# A nanobody on the strand edge of an SPOR domain

Picture an isoleucine on a strand near the end of a small domain, its greasy side chain touched by four different residues of the binder. Around it lie several aspartates, so this site asks for oil in the middle and charge or polarity at the rim. The target is an SPOR domain-containing protein from Cellvibrionaceae; SPOR domains are best known for binding the bacterial cell wall. The binder is a nanobody.

Every structure and every verdict here is computed, not measured at the bench.

Target: MQATIVYGFDSAQVASRFLNRVRASDFRGVKASFRQGGTQVRIVYPLAELDGYDSTCADLDELASALDGIEISHQ

Starting nanobody: QVQLQESGGGLVQAGGSLRLSCAASGSVTSDDPMGWYRQAPGKQREFVAISRGDRVLYAGSVKGRFTISRDNAKNTVYLQMNSLEPEDTAVYYCNVIARHISYWGQGTQVTVSA

Backbone model:
């Protein structure tokens, strides 16, 4: 099962920093790509369907919030 | 569960203004991202603007012309659309992400004539 989150940022430079932090972290199976001229980052990651708490989303939200990012899509 | 009700759409001439409103019912806080998407016929739905806490973000195509604001006491988000162009014609959808679930309104039509 996969989840998709898109985070938006003030600039492409900030979005790139977020992507670099995601790639430097210990996320397993995470795929990340830029969107909308590089100001948005789309994250696709595996989700354990039996767990009501999505710890990967929580960790990603924390990284994004440290860079003033906003979750703009979640699927 | 969250329900969203949009209003304020309509027909306007190019250069005109409209103000959209979206009221959320249910459990929504200022930390829940709330904003607007739009979809023109035959096109994919695209991001317009979003608010979370005291932060706002805009799509490049609307920056400087559109302003999002939020009344947290009413759980209502507004989109002030100025200097409207025919390319802004679309159904505008309100969106909130509450507890990592996306909720969508029914949409309100905005039509900008040349």
């Amino acid at each position: 099962m996969q989840a998709t989150i898109v985070y938006g940022f003030d600039s492409a430079q900030v979005a790139s920093r977020f992507l670099n932090r995601v790639r430097a972290s210990d996320f397993r199976g995470v795929k990340a790509s830029f969107r909308q001229g590089g100001t948005q980052v789309r994250i696709v990651y595996p989700l354990a369907e039996l767990d009501g708490y999505d710890s990967t989303c929580a960790d990603l939200d924390e990284l994004a919030s440290a860079l003033d990012g906003i979750e703009i899509s979640h699927q | 569960q969250v329900q969203l009700q949009e209003s304020g759409g309509g027909l306007v001439q190019a250069g005109g203004s409209l103000r959209l409103s979206c009221a959320a019912s249910g459990s929504v806080t200022s930390d829940d991202p709330m904003g607007w998407y739009r979809q023109a016929p035959g096109k994919q739905r695209e991001f317009v603007a979003i608010s979370r806490g005291d932060r706002v973000l805009y799509a490049g195509s609307v920056k400087g012309r559109f302003t999002i604001s939020r009344d947290n006491a009413k759980n209502t988000v507004y989109l002030q659309m100025n200097s409207l162009e025919p390319e802004d014609t679309a159904v505008y959808y309100c969106n909130v992400i509450a507890r990592h679930i996306s909720y969508w309104g029914q949409g309100t039509q905005v039509t900008v004539s040349a």

Numbers simply count along each chain, not by an antibody scheme. That isoleucine is the target's Ile70. In the starting model, the nanobody's Pro33, Ile50, Arg52 and Leu57 all pack against it. Ile50 also reaches target Ile72, as do Phe47 and Ile97. Arg55 forms a salt bridge with target Asp10, and the third loop (CDR3) runs along target His74.

## 1. Ile50Leu with Leu57Glu

Both substitutions fall in the second loop, CDR2. Ile50 packs on target Ile70 and Ile72; Leu57 covers Gly8, Phe9, Asp10 and Ile70. Against the best design so far, here the starting one, this mutant is predicted to lose heavily on affinity, so the start stands. The model settles on no reliable placement, so the new contacts are unknown. A likely problem is glutamate's negative charge, set where leucine met oily residues and an aspartate.

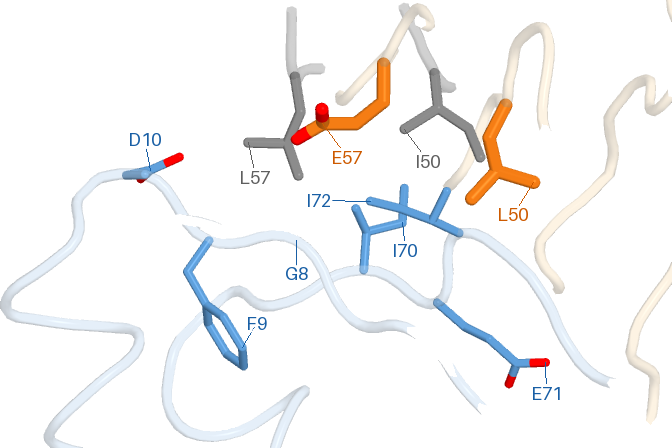
Ile50Leu and Leu57Glu near target Gly8, Phe9, Asp10, Ile70, Glu71 and Ile72, with old side chains gray, new ones orange and target residues blue. Only one of the repeated predictions is pictured each time, with dashes for its possible hydrogen bonds; the text counts only contacts that most of the models share.

## 2. His100Tyr with Ile101Arg

We move to CDR3. His100 packs on target Cys57 and His74, while Ile101 has no steady contact. Incorporating both substitutions is expected to boost affinity by a large margin, and both are carried forward. The Tyr100 side chain now hydrogen-bonds to the backbone of target Asp54 and packs on Asp54, Cys57 and His74; its own backbone bonds to His74, as does that of Ser102. Arg101 only grazes His74. Tyrosine probably helps by pairing an aromatic ring with a hydroxyl, though the two changes arrive together.

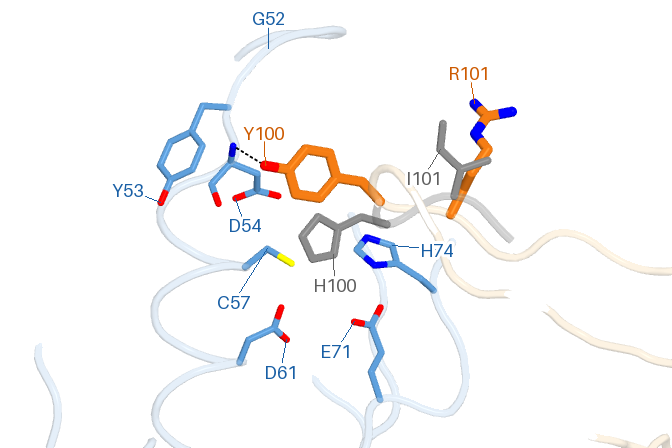
His100Tyr and Ile101Arg, with target Gly52, Tyr53, Asp54, Cys57, Asp61, Glu71 and His74.

## 3. Ile50Leu with Tyr100Phe

Ile50 still packs on target Ile70 and Ile72, and Tyr100 has the contacts just described. Phenylalanine keeps the ring but drops the hydroxyl. The note on this mutant reads: probably a much worse binder, by prediction. The best design so far is unchanged. With no dependable pose, we cannot say which contacts survive, or which substitution costs more.

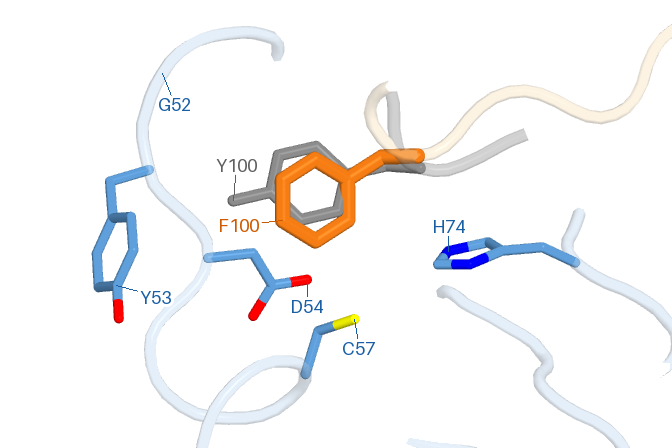
Tyr100Phe laid onto the earlier design's pose, with target Gly52, Tyr53, Asp54, Cys57 and His74.

## 4. Arg52Leu, Asn95Gly and Ile97Thr

Arg52 packs on target Ile70, Asn95 brushes Ile72, and Ile97 packs on Glu71, Ile72 and Ser73. Together, these substitutions make the predicted binding weaker, and none is kept. Leu52 still packs on Ile70, but Gly95 has no steady contact and Thr97 holds only Glu71. The likely reason is lost oily surface against Ile72, though the trio cannot be untangled.

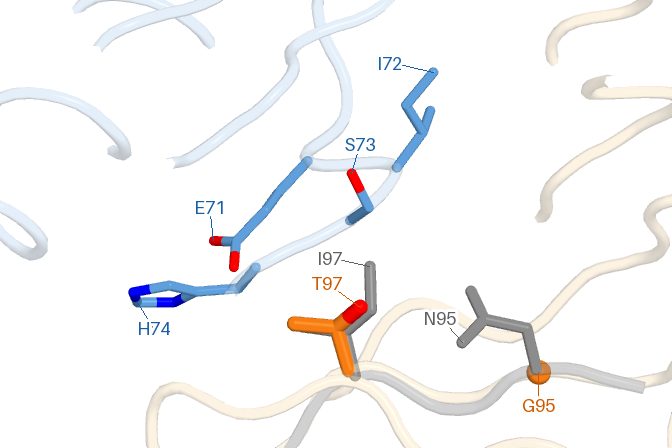
Ile97Thr and Asn95Gly, with target Glu71, Ile72, Ser73 and His74.

## 5. Tyr100Asn

One substitution, at the residue that reaches target Asp54, Cys57 and His74. Entry for Tyr100Asn: relative to the best design so far, predicted binding deteriorates, and tyrosine stays. Asn100 keeps its backbone bond to His74 and packs there, but loses Asp54 and Cys57. Binder Arg52 gains a salt bridge with target Asp61, which evidently does not make up the difference. Asparagine is polar but small and has no ring, a plausible reason for the loss.

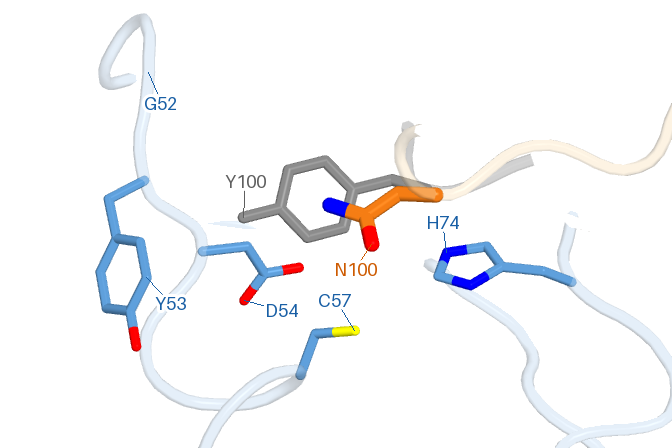
Tyr100Asn, with target Gly52, Tyr53, Asp54, Cys57 and His74.

## 6. Ile50Val, Leu57Phe and Tyr100Phe

Ile50 and Leu57 cover the oily patch around target Ile70, and Tyr100 sits over Asp54, Cys57 and His74. The triple mutant appears strongly detrimental to binding in the predictions, so the best design so far holds. Val50 keeps both isoleucines. Phe57 shifts to Gly8, Phe9, Gln40 and Ile72, giving up Asp10 and Ile70. Phe100 packs on Tyr53, Cys57 and His74 but has no side-chain hydrogen bond, as expected without a hydroxyl. Elsewhere, Arg55 loses its bond to the Asp68 backbone and Ser102 its backbone bond to His74, while Arg52 gains Asp61. The blame is shared among three changes.

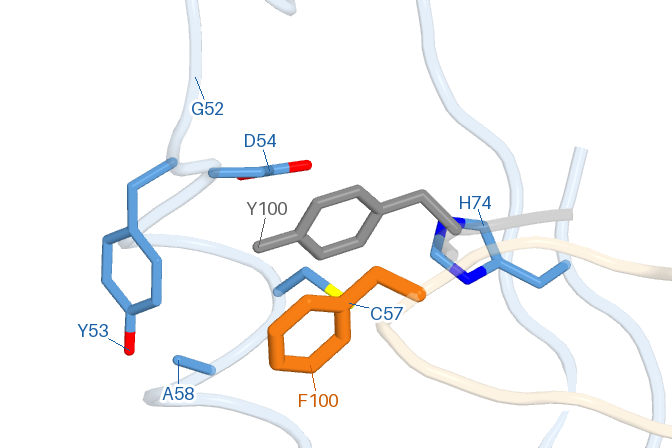
Tyr100Phe, with target Gly52, Tyr53, Asp54, Cys57, Ala58 and His74.

## 7. Pro33Asn with Tyr100Ser

Pro33, in CDR1, packs on target Ile70; Tyr100 has its usual contacts. Against the best design so far, the double mutant is predicted to lose badly on affinity, and neither substitution is kept. The Asn33 side chain finds a hydrogen bond to the Glu71 backbone, but Ser100 retains only its backbone bond to His74. Arg52 and Leu57 also let go of Ile70. Swapping oily and aromatic surface for small polar groups probably hurts here, in shares we cannot assign.

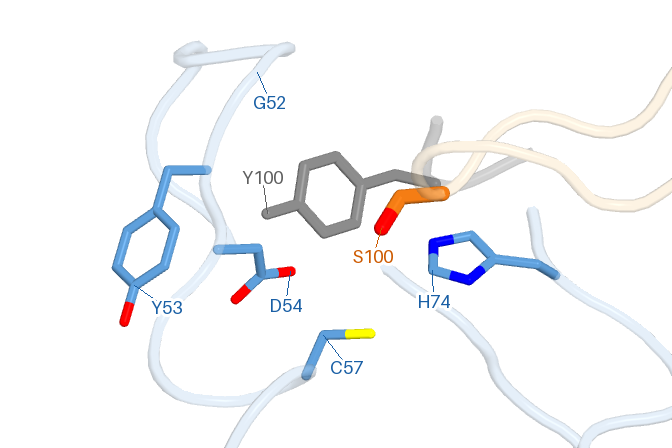
Tyr100Ser, with target Gly52, Tyr53, Asp54, Cys57 and His74.

## 8. Ile50Val with Ile97Ser

Both isoleucines touch target Ile72; Ile50 also packs on Ile70, and Ile97 on Glu71 and Ser73. Incorporating the pair is expected to reduce affinity sharply, and the best design so far remains. The pose is too uncertain to read contacts from. Serine's small polar side chain is a poor substitute for oil beside Ile72, which may be part of the reason.

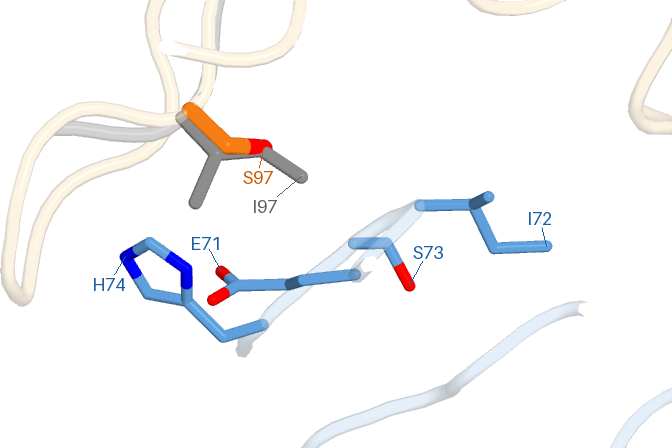
Ile97Ser, with target Glu71, Ile72, Ser73 and His74.

## 9. Leu57Met with Arg101Asn

Leu57 covers target Gly8, Phe9, Asp10 and Ile70, and Arg101 grazes His74. The annotation: probably a much worse binder, again by prediction, and both residues revert. Methionine is still oily, so its chemistry offers no obvious fault. The model gives no firm placement, and the contacts leave the result unexplained.

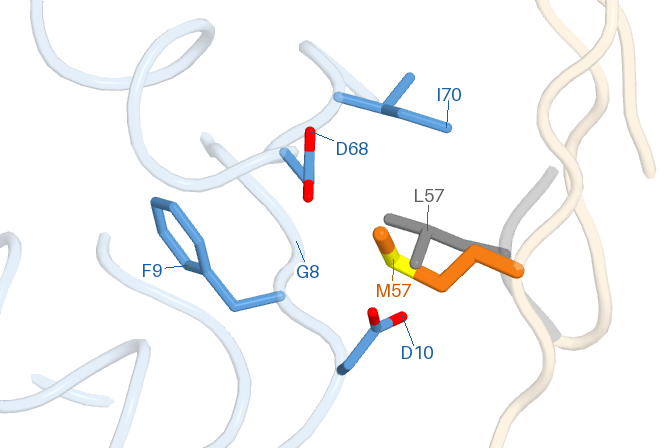
Leu57Met, with target Gly8, Phe9, Asp10, Asp68 and Ile70.

## 10. Asp32Asn, Gly53Asn and Val56Thr

These positions lie at the margins: Asp32 and Gly53 have no steady contact, and Val56 only brushes target Ile70. Together, the three substitutions make predicted binding stronger, and all three are carried forward. Asn32 and Asn53 still touch nothing steadily; Thr56 brushes Asp10 as well as Ile70. Arg52 now forms a salt bridge with target Asp61. Removing a negative charge at position 32 may suit so acidic a target, but nothing here isolates it.

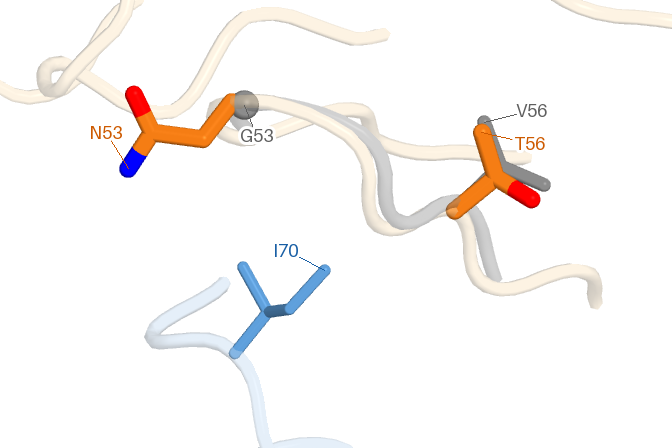
Val56Thr and Gly53Asn, with target Ile70.

## 11. Asn53Gly, Tyr100Ser and Ser102Thr

Asn53 has no steady contact. Tyr100 now bonds through its side chain to the backbones of target Gly52 and Asp54, and packs on Tyr53, Asp54, Cys57 and His74. Ser102 bonds to the His74 backbone through both side chain and backbone. Entry for this triple mutant: relative to the best design so far, predicted binding deteriorates, so all three revert. Thr102 keeps both bonds, while Ser100 packs only on His74. The loss of tyrosine's broad contact is the likeliest cause.

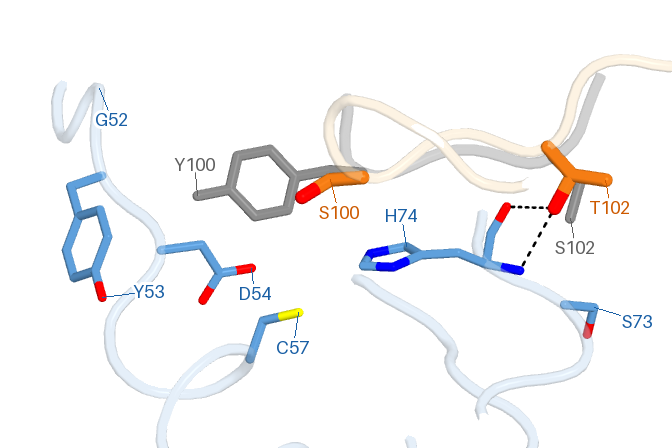
Tyr100Ser and Ser102Thr, with target Gly52, Tyr53, Asp54, Cys57, Ser73 and His74.

## 12. Leu57Pro, Ile97Tyr and Tyr100Gly

Three contact residues change at once: Leu57 over target Phe9 and Ile70, Ile97 over Glu71, Ile72 and Ser73, and Tyr100 over the Asp54 to Cys57 stretch and His74. The combination appears severely detrimental to binding, as modelled, and is dropped. No trustworthy pose emerges. Glycine has no side chain to replace tyrosine's contacts, but any of the three could be at fault.

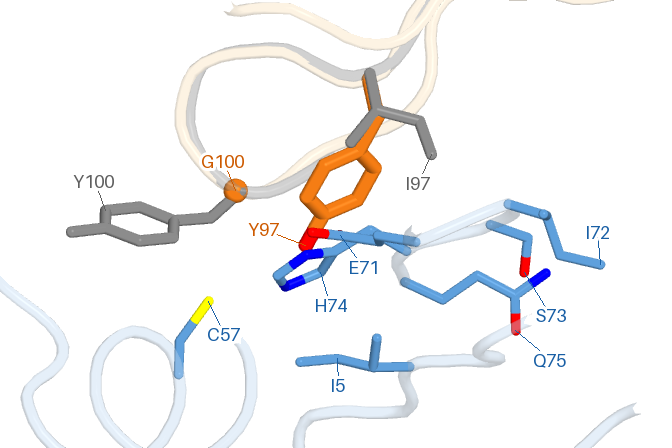
Tyr100Gly and Ile97Tyr laid onto the earlier design's pose, with target Ile5, Cys57, Glu71, Ile72, Ser73, His74 and Gln75.

## 13. Arg99Ser

Arg99 sits in CDR3 but has no steady contact with the target. Against the best design so far, this mutant is predicted to tie on affinity, and Arg99 is retained. Ser99 touches nothing steadily either, which fits the lack of change.

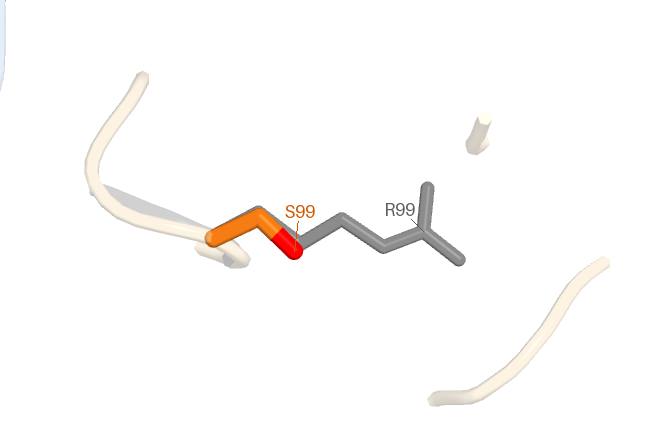
Arg99Ser, with no target residue close enough to be drawn.

## 14. Arg99Ser, Tyr100Gly and Ser102Thr

Arg99 again makes no steady contact, Tyr100 packs broadly from target Tyr53 to His74, and Ser102 bonds twice to the His74 backbone. Incorporating all three is expected to reduce affinity, so the best design so far stands. Gly100 keeps only its backbone bond to His74, and Thr102 only its side-chain bond. The missing aromatic side chain is the likely main loss, since Arg99Ser alone is predicted neutral.

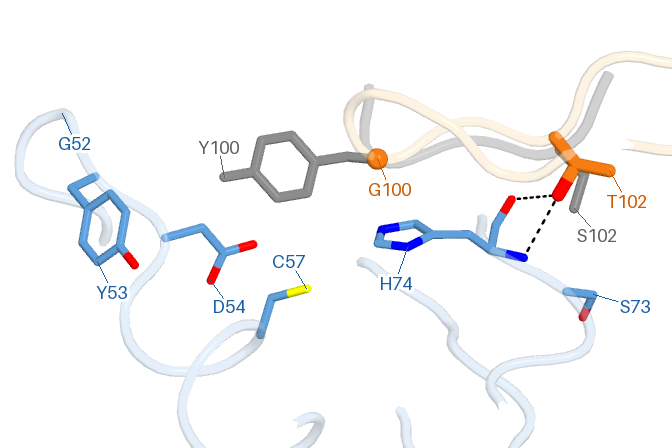
Tyr100Gly and Ser102Thr, with target Gly52, Tyr53, Asp54, Cys57, Ser73 and His74.

## 15. Tyr100Leu with Arg101Tyr

Tyr100 combines packing with hydrogen bonds, and Arg101 grazes target His74. The annotation: probably a far worse binder, on the model's evidence, and neither change is kept. Leu100 packs on Gly52, Cys57 and His74 but makes no hydrogen bonds. Tyr101 has no steady contact, and Ser102 loses its backbone bond to His74. Leucine offers oil without a polar group, which probably falls short here.

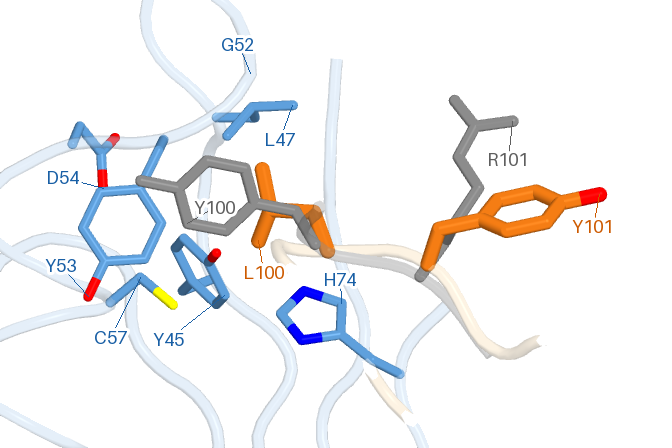
Tyr100Leu and Arg101Tyr, with target Tyr45, Leu47, Gly52, Tyr53, Asp54, Cys57 and His74.

## 16. Pro33Lys, Arg52Lys and Tyr100His

Pro33 packs on target Ile70, Arg52 packs there too and pairs with Asp61, and Tyr100 has its full set of contacts. These substitutions make predicted binding much weaker, leaving the best design so far in place. No pose is firm enough to interpret. A charged lysine replacing proline against Ile70 is one plausible cost among three.

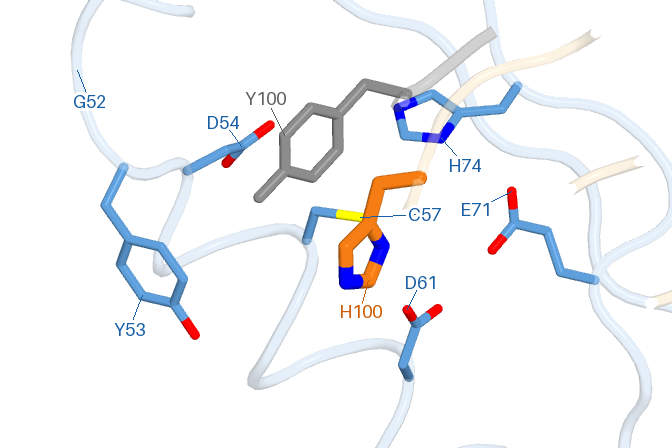
Tyr100His, with target Gly52, Tyr53, Asp54, Cys57, Asp61, Glu71 and His74.

## 17. Arg101Asn

This substitution now stands alone, at a residue that only grazes target His74. Entry for Arg101Asn: relative to the best design so far, predicted binding deteriorates greatly, and arginine stays. Asn101 grazes His74 just as before, but neighbouring Tyr100 loses its packing on Tyr53 and its backbone bond to His74. Losing a positive charge near an acidic target may also matter, though these contacts hardly account for so large a drop.

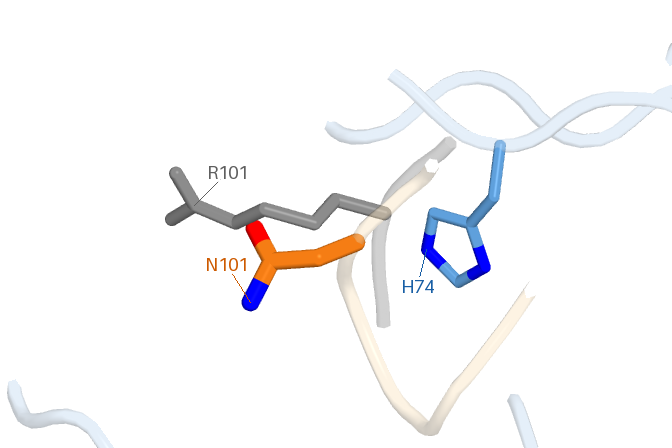
Arg101Asn, with target His74.

## 18. Ile97Tyr

Ile97 packs on target Glu71, Ile72 and Ser73. On its own, the tyrosine substitution appears strongly detrimental to predicted binding, and isoleucine is kept. The pose is unreliable, so the new contacts stay unknown. Tyrosine's greater bulk may not fit where isoleucine does.

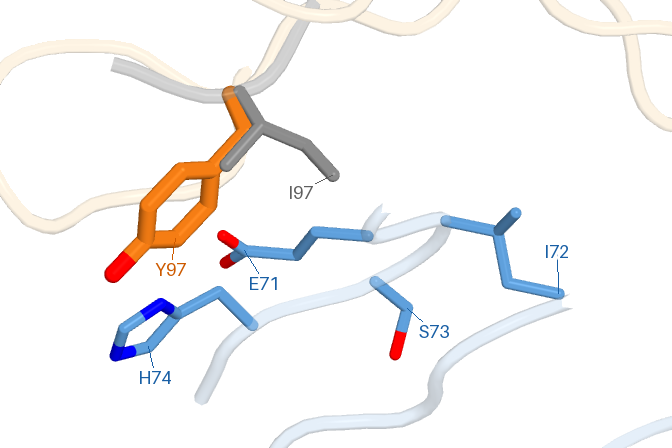
Ile97Tyr laid onto the earlier design's pose, with target Glu71, Ile72, Ser73 and His74.

## 19. Asn95Leu

Asn95, at the start of CDR3, brushes target Ile72. Against the best design so far, the leucine mutant is predicted to win on affinity, and Leu95 is carried forward. It still only brushes Ile72, so the listed contacts do not explain the gain. An oily side chain beside an isoleucine is at least a sensible match.

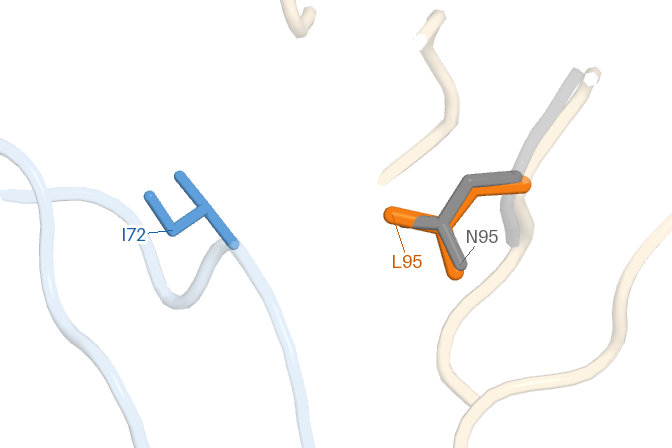
Asn95Leu, with target Ile72.

## The final design

This last mutant is the best overall, predicted to bind far better than the start. It carries Asp32Asn, Gly53Asn, Val56Thr, Asn95Leu, His100Tyr and Ile101Arg.

Final nanobody: QVQLQESGGGLVQAGGSLRLSCAASGSVTSDNPMGWYRQAPGKQREFVAISRNDRTLYAGSVKGRFTISRDNAKNTVYLQMNSLEPEDTAVYYCLVIARYRSYWGQGTQVTVSA

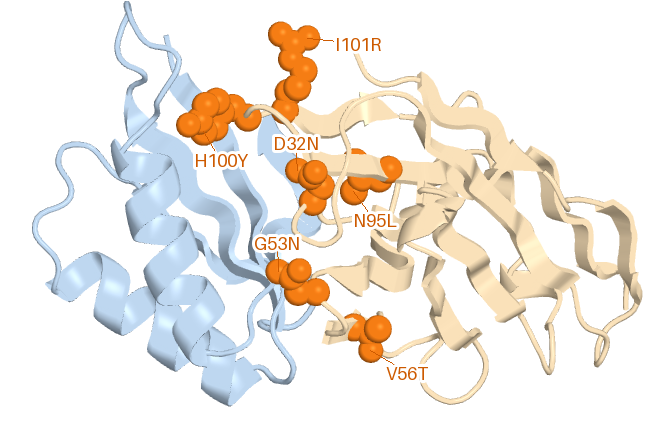
The whole final complex, with the target pale blue, the binder pale orange, and side chains that differ from the start shown as orange spheres.

## What this target wants from a binder

The predictions favor an oily core against target Ile70 and Ile72. Binder Pro33, Ile50, Leu57 and Ile97 supply it, with Phe47 beside them. At 97, tyrosine alone is predicted to be much worse, and threonine and serine also sit in losing combinations. Every tested change at 33, 50 and 57 loses too, but always in company, so keeping those residues is prudent rather than proven.

Position 100 favors tyrosine, a side chain both aromatic and polar, over target Asp54, Cys57 and His74. Asparagine alone is predicted to be worse; phenylalanine, serine, glycine, leucine and histidine fare no better in combinations. Next door, arginine at 101 is clearly favored over asparagine despite its slight contact.

At the rim, Arg55 pairs with target Asp10 and Asp68, and Arg52 with Asp61. Positive charge makes sense there, although the Asp61 bridge also appears in losing mutants. Ser102 holds the His74 backbone, and threonine there is never tested alone. Leucine is favored at 95, while Arg99 seems free to change.

What to avoid, then, is negative charge or small polar groups in the oily core, and a residue at 100 that gives up either the ring or the hydroxyl.